Client: Which surface of the target does this nanobody cover?

Consultant: A mostly helical patch, with hydrophobic side chains among charged and polar ones, on the ATP-dependent Clp protease adapter protein ClpS from Shewanella sp. Every structure and binding outcome here is computed, not measured.

Client: The target sequence is: MGKTGNIEHVEERVESELMPPSMYKVILNNDDYTPMDFVIEVLQIFFRKNEQEATDIMLTIHHQGKGICGIFPYGIAETKVIQVNQFARQNQHPLLCSLEKA

The starting nanobody is: EVQLVESGGGVVQPGGSLRLSCAASGFDSSDYIMSWVRQAPGKGPEWVSWITKNGRYTMYADSVKGRFTISRDNSKNTLYLQMNSLRPEDTALYYCATDVGGDYEFDSSSQGTLVTVSS

Here is the predicted structure of the unmutated complex.
Amino acid sequence: MGKTGNIEHVEERVESELMPPSMYKVILNNDDYTPMDFVIEVLQIFFRKNEQEATDIMLTIHHQGKGICGIFPYGIAETKVIQVNQFARQNQHPLLCSLEKA
Amino acid sequence: EVQLVESGGGVVQPGGSLRLSCAASGFDSSDYIMSWVRQAPGKGPEWVSWITKNGRYTMYADSVKGRFTISRDNSKNTLYLQMNSLRPEDTALYYCATDVGGDYEFDSSSQGTLVTVSS
Repeated sequence: MGKTGNIEHVEERVESELMPPSMYKVILNNDDYTPMDFVIEVLQIFFRKNEQEATDIMLTIHHQGKGICGIFPYGIAETKVIQVNQFARQNQHPLLCSLEKA
Repeated sequence: EVQLVESGGGVVQPGGSLRLSCAASGFDSSDYIMSWVRQAPGKGPEWVSWITKNGRYTMYADSVKGRFTISRDNSKNTLYLQMNSLRPEDTALYYCATDVGGDYEFDSSSQGTLVTVSS
């Protein structure tokens, strides 16, 4: 029986009701050095993909140069990009996560 | 019964080292990302580190990076935290948790192990 006490990640909603929310694709970019299993881990950890979904996106990244990991409002998308890039750099991988307006 | 039991805490001088253990029972911890979380007196919980299921990849909070090392031994169902170069601000109750699905949600059903760093 557990209590949730995580305060490091807070989801924010866009508060402006007068403008449609801007949505952003979060993208992983291929490189020649990041191991495929690391890419799968990123997709599972940060984008809640199951193993098959993560494998499919990893293969898309490998074969097509980039892959969409999810679509989020700007604040959430930016947070995902920061977290993924920090994880990659701490593990000595050049993997680049970026965002594009959807 | 699913349990996580922390041990290895104690009182240590600044600059000292401690190694914490978290023994899992009642489930296979290798199915989970595992985390260390700490709570200093009068403060909210602070995430410290996590490690992937197979132990290959890790992540640390900036405040501990370079001083703490998370590891796991899946054959012993056990998670570890090696803490070096300890500082008074590292004083806290330390507990381990499973992460489900990559969200930073922690199960705090255990009591943790107390680390006191005093000059």

Numbering runs sequentially along each chain, with no antibody scheme. What happens on changing the nanobody's threonine 52 to lysine and glycine 102 to threonine?

Consultant: Thr52 rests against target Glu41, while Gly102 has no steady partner. This mutant is predicted to bind far more weakly than the start. No reliable pose emerges; lysine may be too long for the site, but either mutation could be responsible.

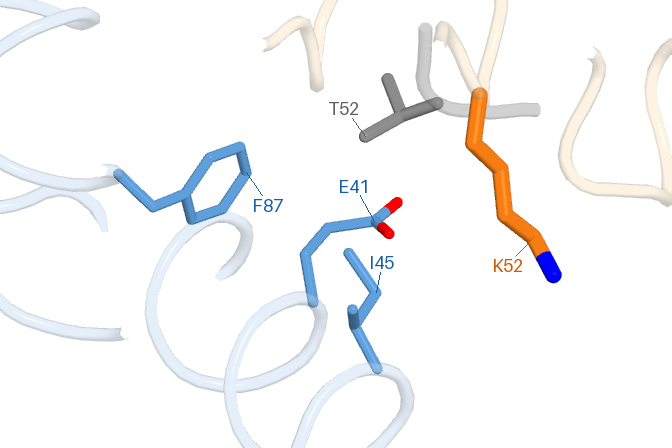
Threonine 52 to lysine, overlaid on the earlier pose, with the old side chain gray, the new one orange, and target Glu41, Ile45 and Phe87 blue. Throughout, dashed lines are the polar contacts of just the one model drawn; the description keeps to bonds found in a majority of the models.

Client: What about glycine 101 to tyrosine with glutamate 105 to serine?

Consultant: Gly101 makes no lasting contact, and Glu105 touches target Thr4. Predicted binding is essentially unchanged, so the start stays. In a shifted pose, Tyr101 meets target Arg48 and Ser105 loses the Thr4 contact, perhaps an even trade.

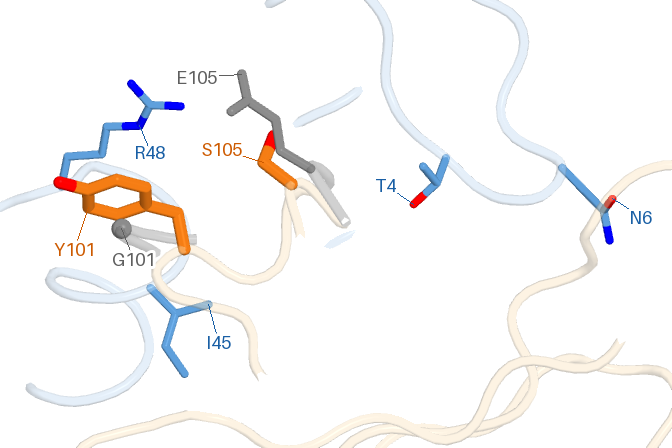
Glycine 101 to tyrosine and glutamate 105 to serine, with target Thr4, Asn6, Ile45 and Arg48.

Client: And glycine 101 to aspartate with glycine 102 to tryptophan?

Consultant: Neither glycine holds on to the target. The pair is computed to be favorable, giving the best design so far, on which the next mutant builds. The pose shifts and Asp101 forms a salt bridge with target Arg48, while Trp102 has no steady partner. Charge pairing may help, though the two effects are not separated.

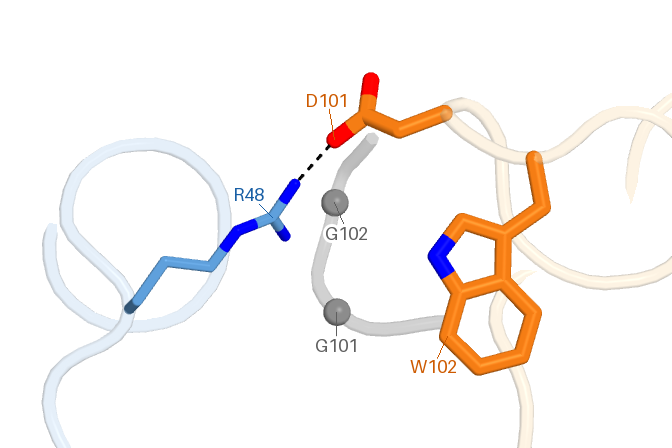
Glycine 101 to aspartate and glycine 102 to tryptophan near target Arg48, with the old binder overlaid on the new pose.

Client: Next, isoleucine 33 to valine and tryptophan 50 to leucine?

Consultant: Both old residues lie against target Ile45, and Trp50 also reaches Phe46 and Phe87. The mutant is predicted to bind far more tightly, and both mutations carry forward. Val33 and Leu50 still touch Ile45, while binder Met59 trades target Gln90 for Gln83 as the pose shifts. Smaller side chains may let the nanobody settle better on this hydrophobic patch.

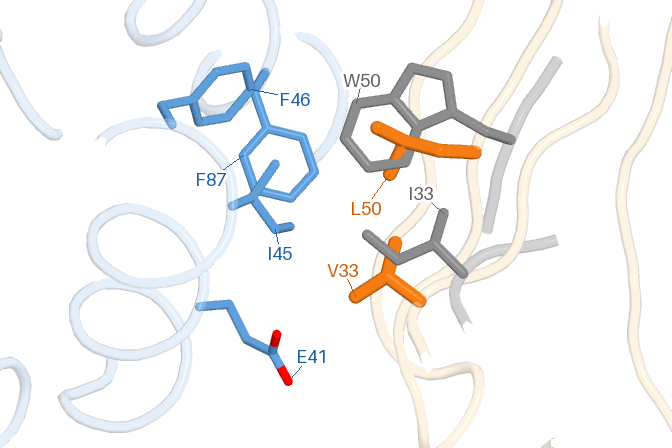
Isoleucine 33 to valine and tryptophan 50 to leucine, with target Glu41, Ile45, Phe46 and Phe87.

Client: How do arginine 56 to methionine and tyrosine 57 to threonine fare?

Consultant: Arg56 forms a salt bridge with target Asp37. Tyr57 hydrogen-bonds to that aspartate and nestles among target Phe38, Glu41, Phe87, Asn91 and His93. The change is computed to be strongly unfavorable. No dependable pose remains, plausibly because a charge pair and a well-surrounded ring disappear together.

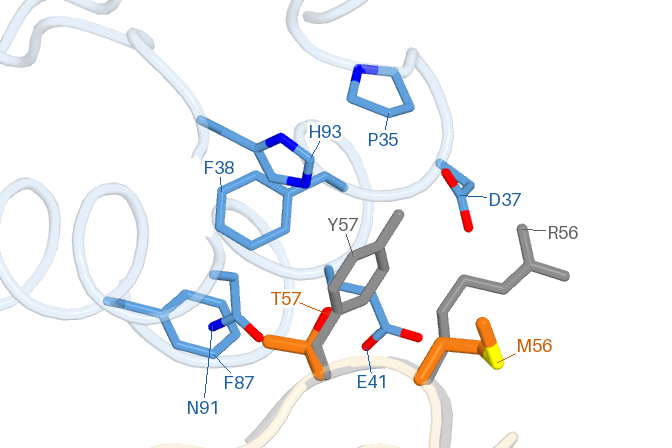
Arginine 56 to methionine and tyrosine 57 to threonine, overlaid on the earlier pose near target Asp37, Phe38 and Phe87.

Client: And valine 33 to lysine with tyrosine 57 to glutamine?

Consultant: Val33 touches target Ile45, and Tyr57 spans the site from Asp37 to Asn91. This mutant is predicted to bind much more weakly. In a different pose, Lys33 hydrogen-bonds to the Ile45 backbone and touches Phe46, while Gln57 touches Phe87 and hydrogen-bonds to Asn91. The new bonds apparently cannot replace the ring's packing.

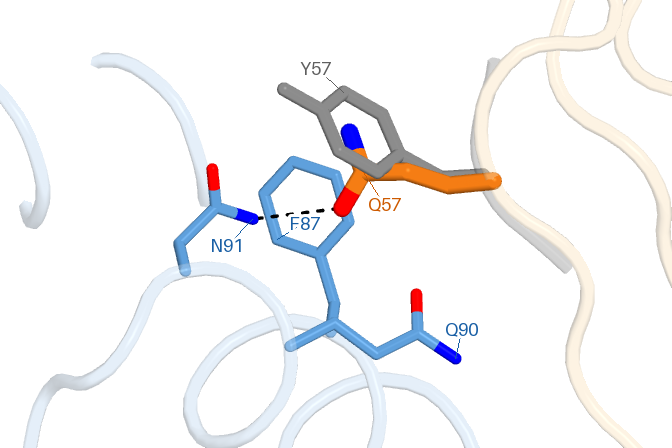
Tyrosine 57 to glutamine near target Phe87, Gln90 and Asn91, with the old binder overlaid on the new pose.

Client: What of valine 33 to isoleucine with valine 100 to glycine?

Consultant: Val33 sits on target Ile45, which Val100 only grazes. The pair is computed to be highly unfavorable. Ile33 keeps its contact and Gly100 has none, a small difference that does not explain so large a drop. Glycine might loosen the binder's loop.

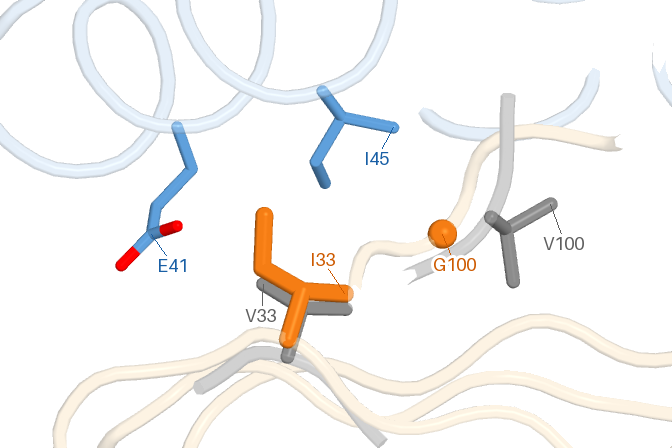
Valine 33 to isoleucine and valine 100 to glycine, with target Glu41 and Ile45.

Client: Threonine 52 to serine with lysine 53 to histidine?

Consultant: Thr52 leans on target Glu41, and Lys53 brushes Glu41 and Gln44. The prediction is much weaker binding. Yet Ser52 keeps its contact, and His53 hydrogen-bonds to Glu41 and lies against Gln44. Binder Leu50 gains target Phe87, while binder Lys65 loses Gln90. These contacts leave the result unexplained.

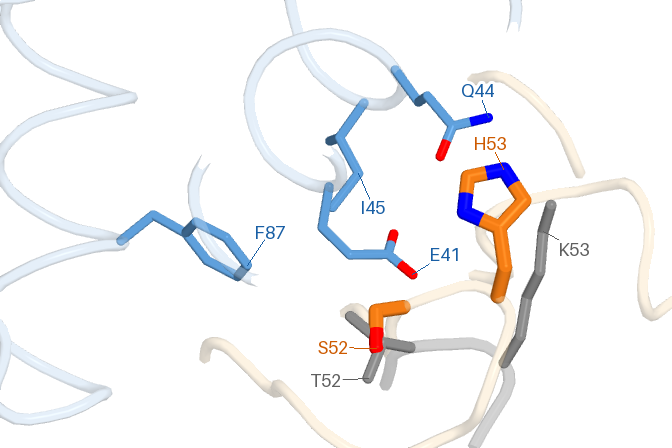
Threonine 52 to serine and lysine 53 to histidine, with target Glu41, Gln44, Ile45 and Phe87.

Client: How about leucine 50 to phenylalanine and arginine 56 to lysine?

Consultant: Leu50 touches target Ile45, and Arg56 pairs with Asp37. This mutant is predicted to bind more tightly and becomes the best design so far. With a shift in pose, Phe50 reaches target Ile45, Phe46 and Phe87, and Lys56 preserves the salt bridge. Phenylalanine may offer tryptophan's reach with less bulk, although lysine could also contribute.

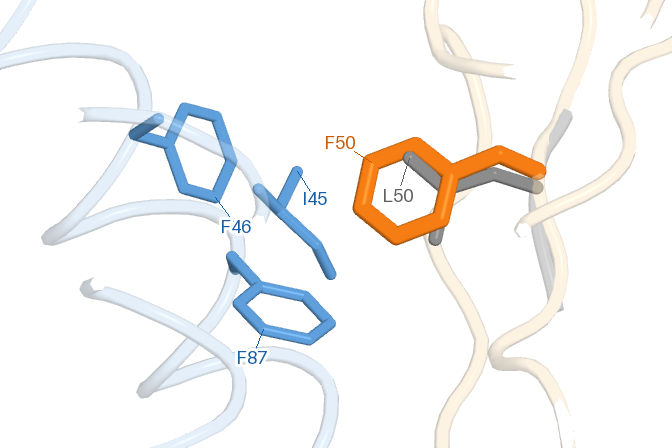
Leucine 50 to phenylalanine, with target Ile45, Phe46 and Phe87.

Client: Then phenylalanine 50 to tryptophan with tryptophan 102 to glycine?

Consultant: Phe50 covers that hydrophobic trio, and Trp102 by now rests on target Phe46 and Gln83. Together the mutations are computed to be very unfavorable. The pose shifts, Trp50 touches the same trio, binder Met59 gains target Gln90, and Gly102 has no steady contact. Lost packing at 102 and crowding at 50 are both plausible.

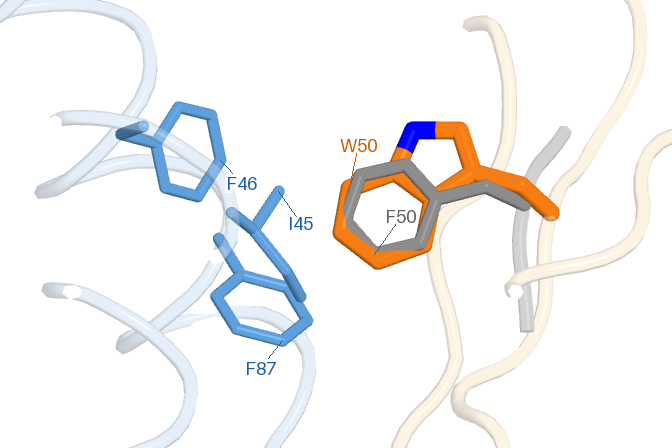
Phenylalanine 50 to tryptophan, with target Ile45, Phe46 and Phe87.

Client: And phenylalanine 50 to arginine with aspartate 99 to lysine?

Consultant: Phe50 lies on the hydrophobic patch, whereas Asp99 has no regular target partner. Far weaker binding is predicted, with no trustworthy pose. Burying arginine's charge among nonpolar side chains is probably costly, and the charge reversal at 99 may add to that.

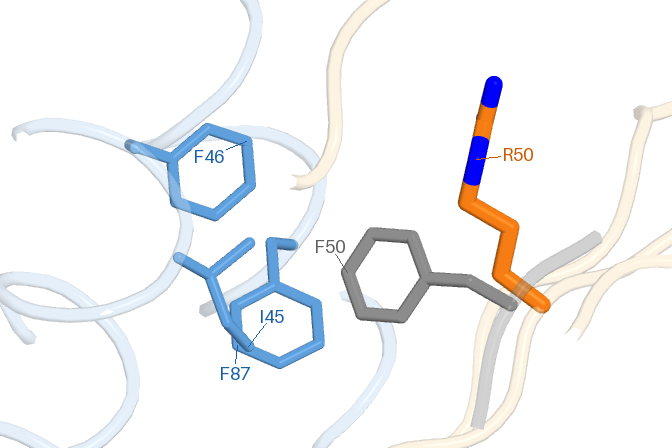
Phenylalanine 50 to arginine, with target Ile45, Phe46 and Phe87.

Client: What do threonine 52 to tyrosine and lysine 56 to tyrosine do?

Consultant: Thr52 contacts target Glu41, and Lys56 pairs with Asp37. The combination is computed to be strongly unfavorable, and the nanobody cannot be placed with confidence. Tyrosine cannot supply the salt bridge, and a ring may not fit at 52.

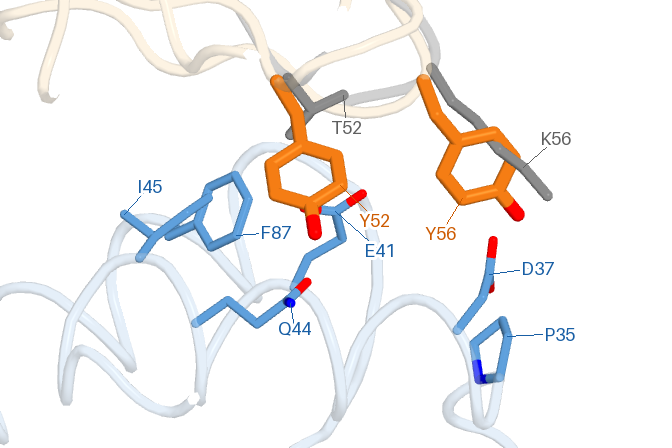
Threonine 52 to tyrosine and lysine 56 to tyrosine, overlaid on the earlier pose near target Asp37, Glu41 and Ile45.

Client: Tyrosine 57 to leucine with tryptophan 102 to tyrosine?

Consultant: Tyr57 bonds to target Asp37 beside Phe38 and Phe87, while Trp102 covers Phe46 and Gln83. The mutant is predicted to bind far more weakly. Its pose is uncertain, but leucine lacks both the flat ring and the hydroxyl that seem to suit this site.

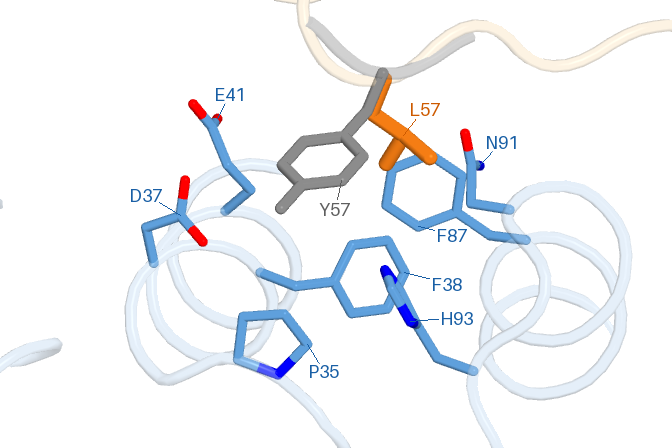
Tyrosine 57 to leucine, overlaid on the earlier pose near target Asp37, Phe38 and Phe87.

Client: And tyrosine 57 to asparagine, again with tryptophan 102 to tyrosine?

Consultant: The same contacts are at stake. This too is computed to be highly unfavorable, without a reliable pose. A small polar residue seems no better at 57 than an aliphatic one, though the shared mutation at 102 could hurt both mutants.

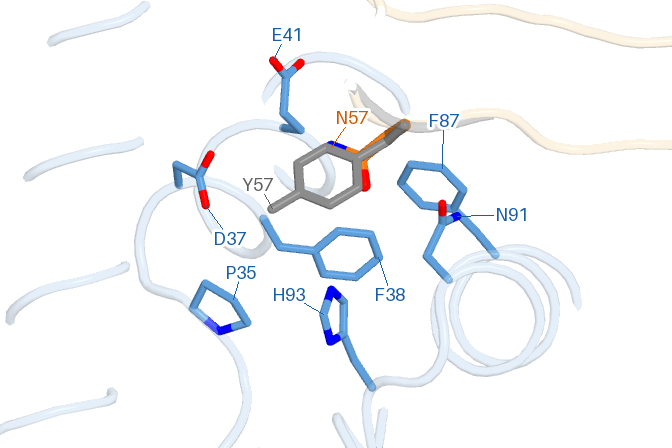
Tyrosine 57 to asparagine, overlaid on the earlier pose near target Asp37, Phe38 and Asn91.

Client: What about tyrosine 57 to phenylalanine with valine 100 to isoleucine?

Consultant: Tyr57 has its packing and its hydrogen bond to target Asp37, and Val100 skims Ile45. Binding is predicted to be weaker, though less drastically than with the other replacements at 57. Phe57 keeps the packing but loses the bond, while Ile100 just brushes target Ile45 and Arg48. This suggests that ring and hydroxyl both matter.

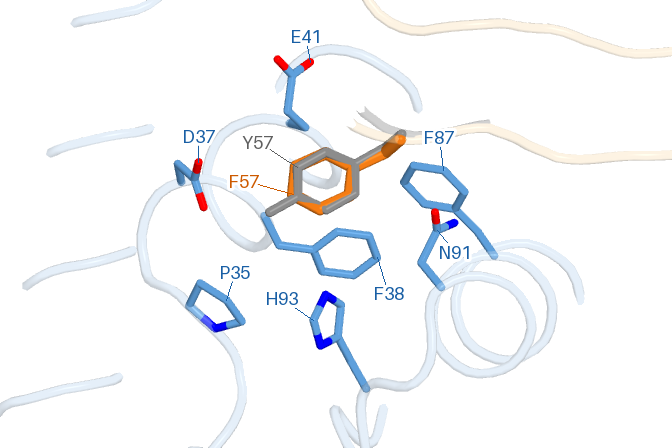
Tyrosine 57 to phenylalanine, with target Asp37, Phe38, Glu41, Phe87 and Asn91.

Client: Threonine 52 to serine with threonine 58 to leucine?

Consultant: Thr52 meets target Glu41, and Thr58 makes a backbone hydrogen bond to Asn91. The pair is computed to be very unfavorable. In the shifted pose, Ser52 hardly reaches Glu41, and Leu58 loses the bond, only grazing target Phe87, Gln90 and Asn91. Both mutants with Ser52 fare badly, hinting that threonine's methyl group is useful.

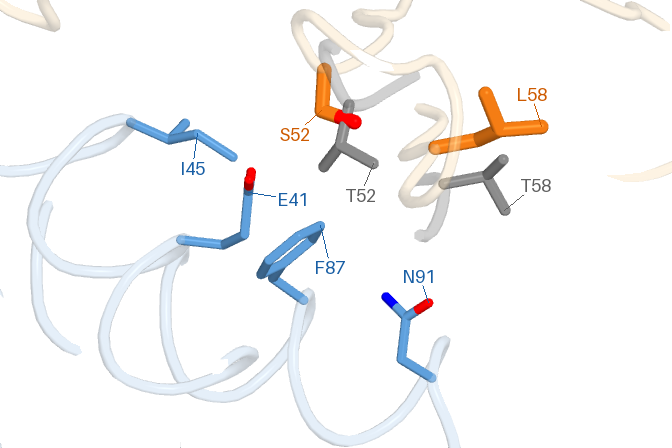
Threonine 52 to serine and threonine 58 to leucine, with target Glu41, Ile45, Phe87 and Asn91.

Client: And phenylalanine 50 to tryptophan with methionine 59 to phenylalanine?

Consultant: Phe50 sits on target Ile45, Phe46 and Phe87, and Met59 on Gln86 and Phe87. This mutant is predicted to bind much more weakly. Those contacts all persist, and Phe59 adds target Gln90, so contacts alone give no explanation. Excess bulk would fit the other comparisons involving Trp50.

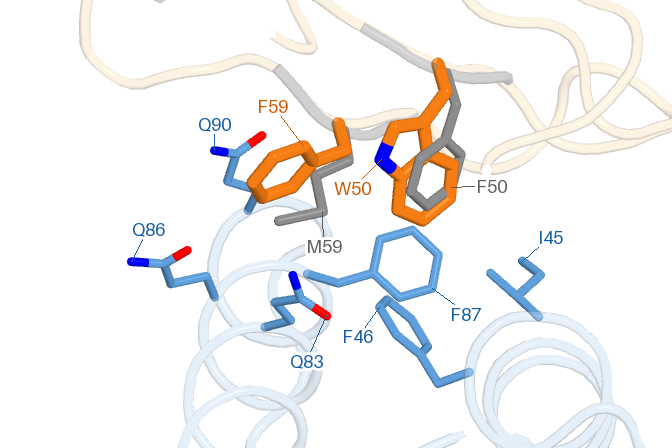
Phenylalanine 50 to tryptophan and methionine 59 to phenylalanine, with target Ile45, Phe46, Gln86, Phe87 and Gln90.

Client: Which design is best overall?

Consultant: The one carrying Val33, Phe50, Lys56, Asp101 and Trp102. It is predicted to bind far more tightly than the start, with a confidently modelled interface. Its sequence is: EVQLVESGGGVVQPGGSLRLSCAASGFDSSDYVMSWVRQAPGKGPEWVSFITKNGKYTMYADSVKGRFTISRDNSKNTLYLQMNSLRPEDTALYYCATDVDWDYEFDSSSQGTLVTVSS

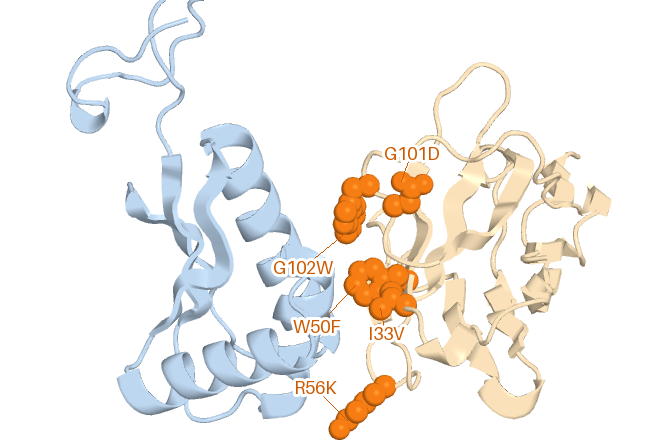
The whole final complex, with the target pale blue, the binder pale orange and side chains that differ from the start as orange spheres.

Client: So what does this target want from a binder?

Consultant: The predictions favor well-sized hydrophobic cover for target Ile45, Phe46 and Phe87: on the binder, a compact valine at 33, phenylalanine at 50, a flexible methionine at 59 and tryptophan at 102. Around target Asp37, they favor a positive charge at 56 and tyrosine at 57, with both ring and hydroxyl. Binder Thr52 against target Glu41, and backbone hydrogen bonds from binder Thr58 and Tyr60 to target Asn91 and Gln90, support that core.

Because the mutations come in pairs, individual credit is an inference. Still, the predictions argue against tryptophan or a charge at 50, losing the ring at 57, replacing Thr52, and glycine at 100 or 102. They also give no reason to add bulk merely to gain contacts.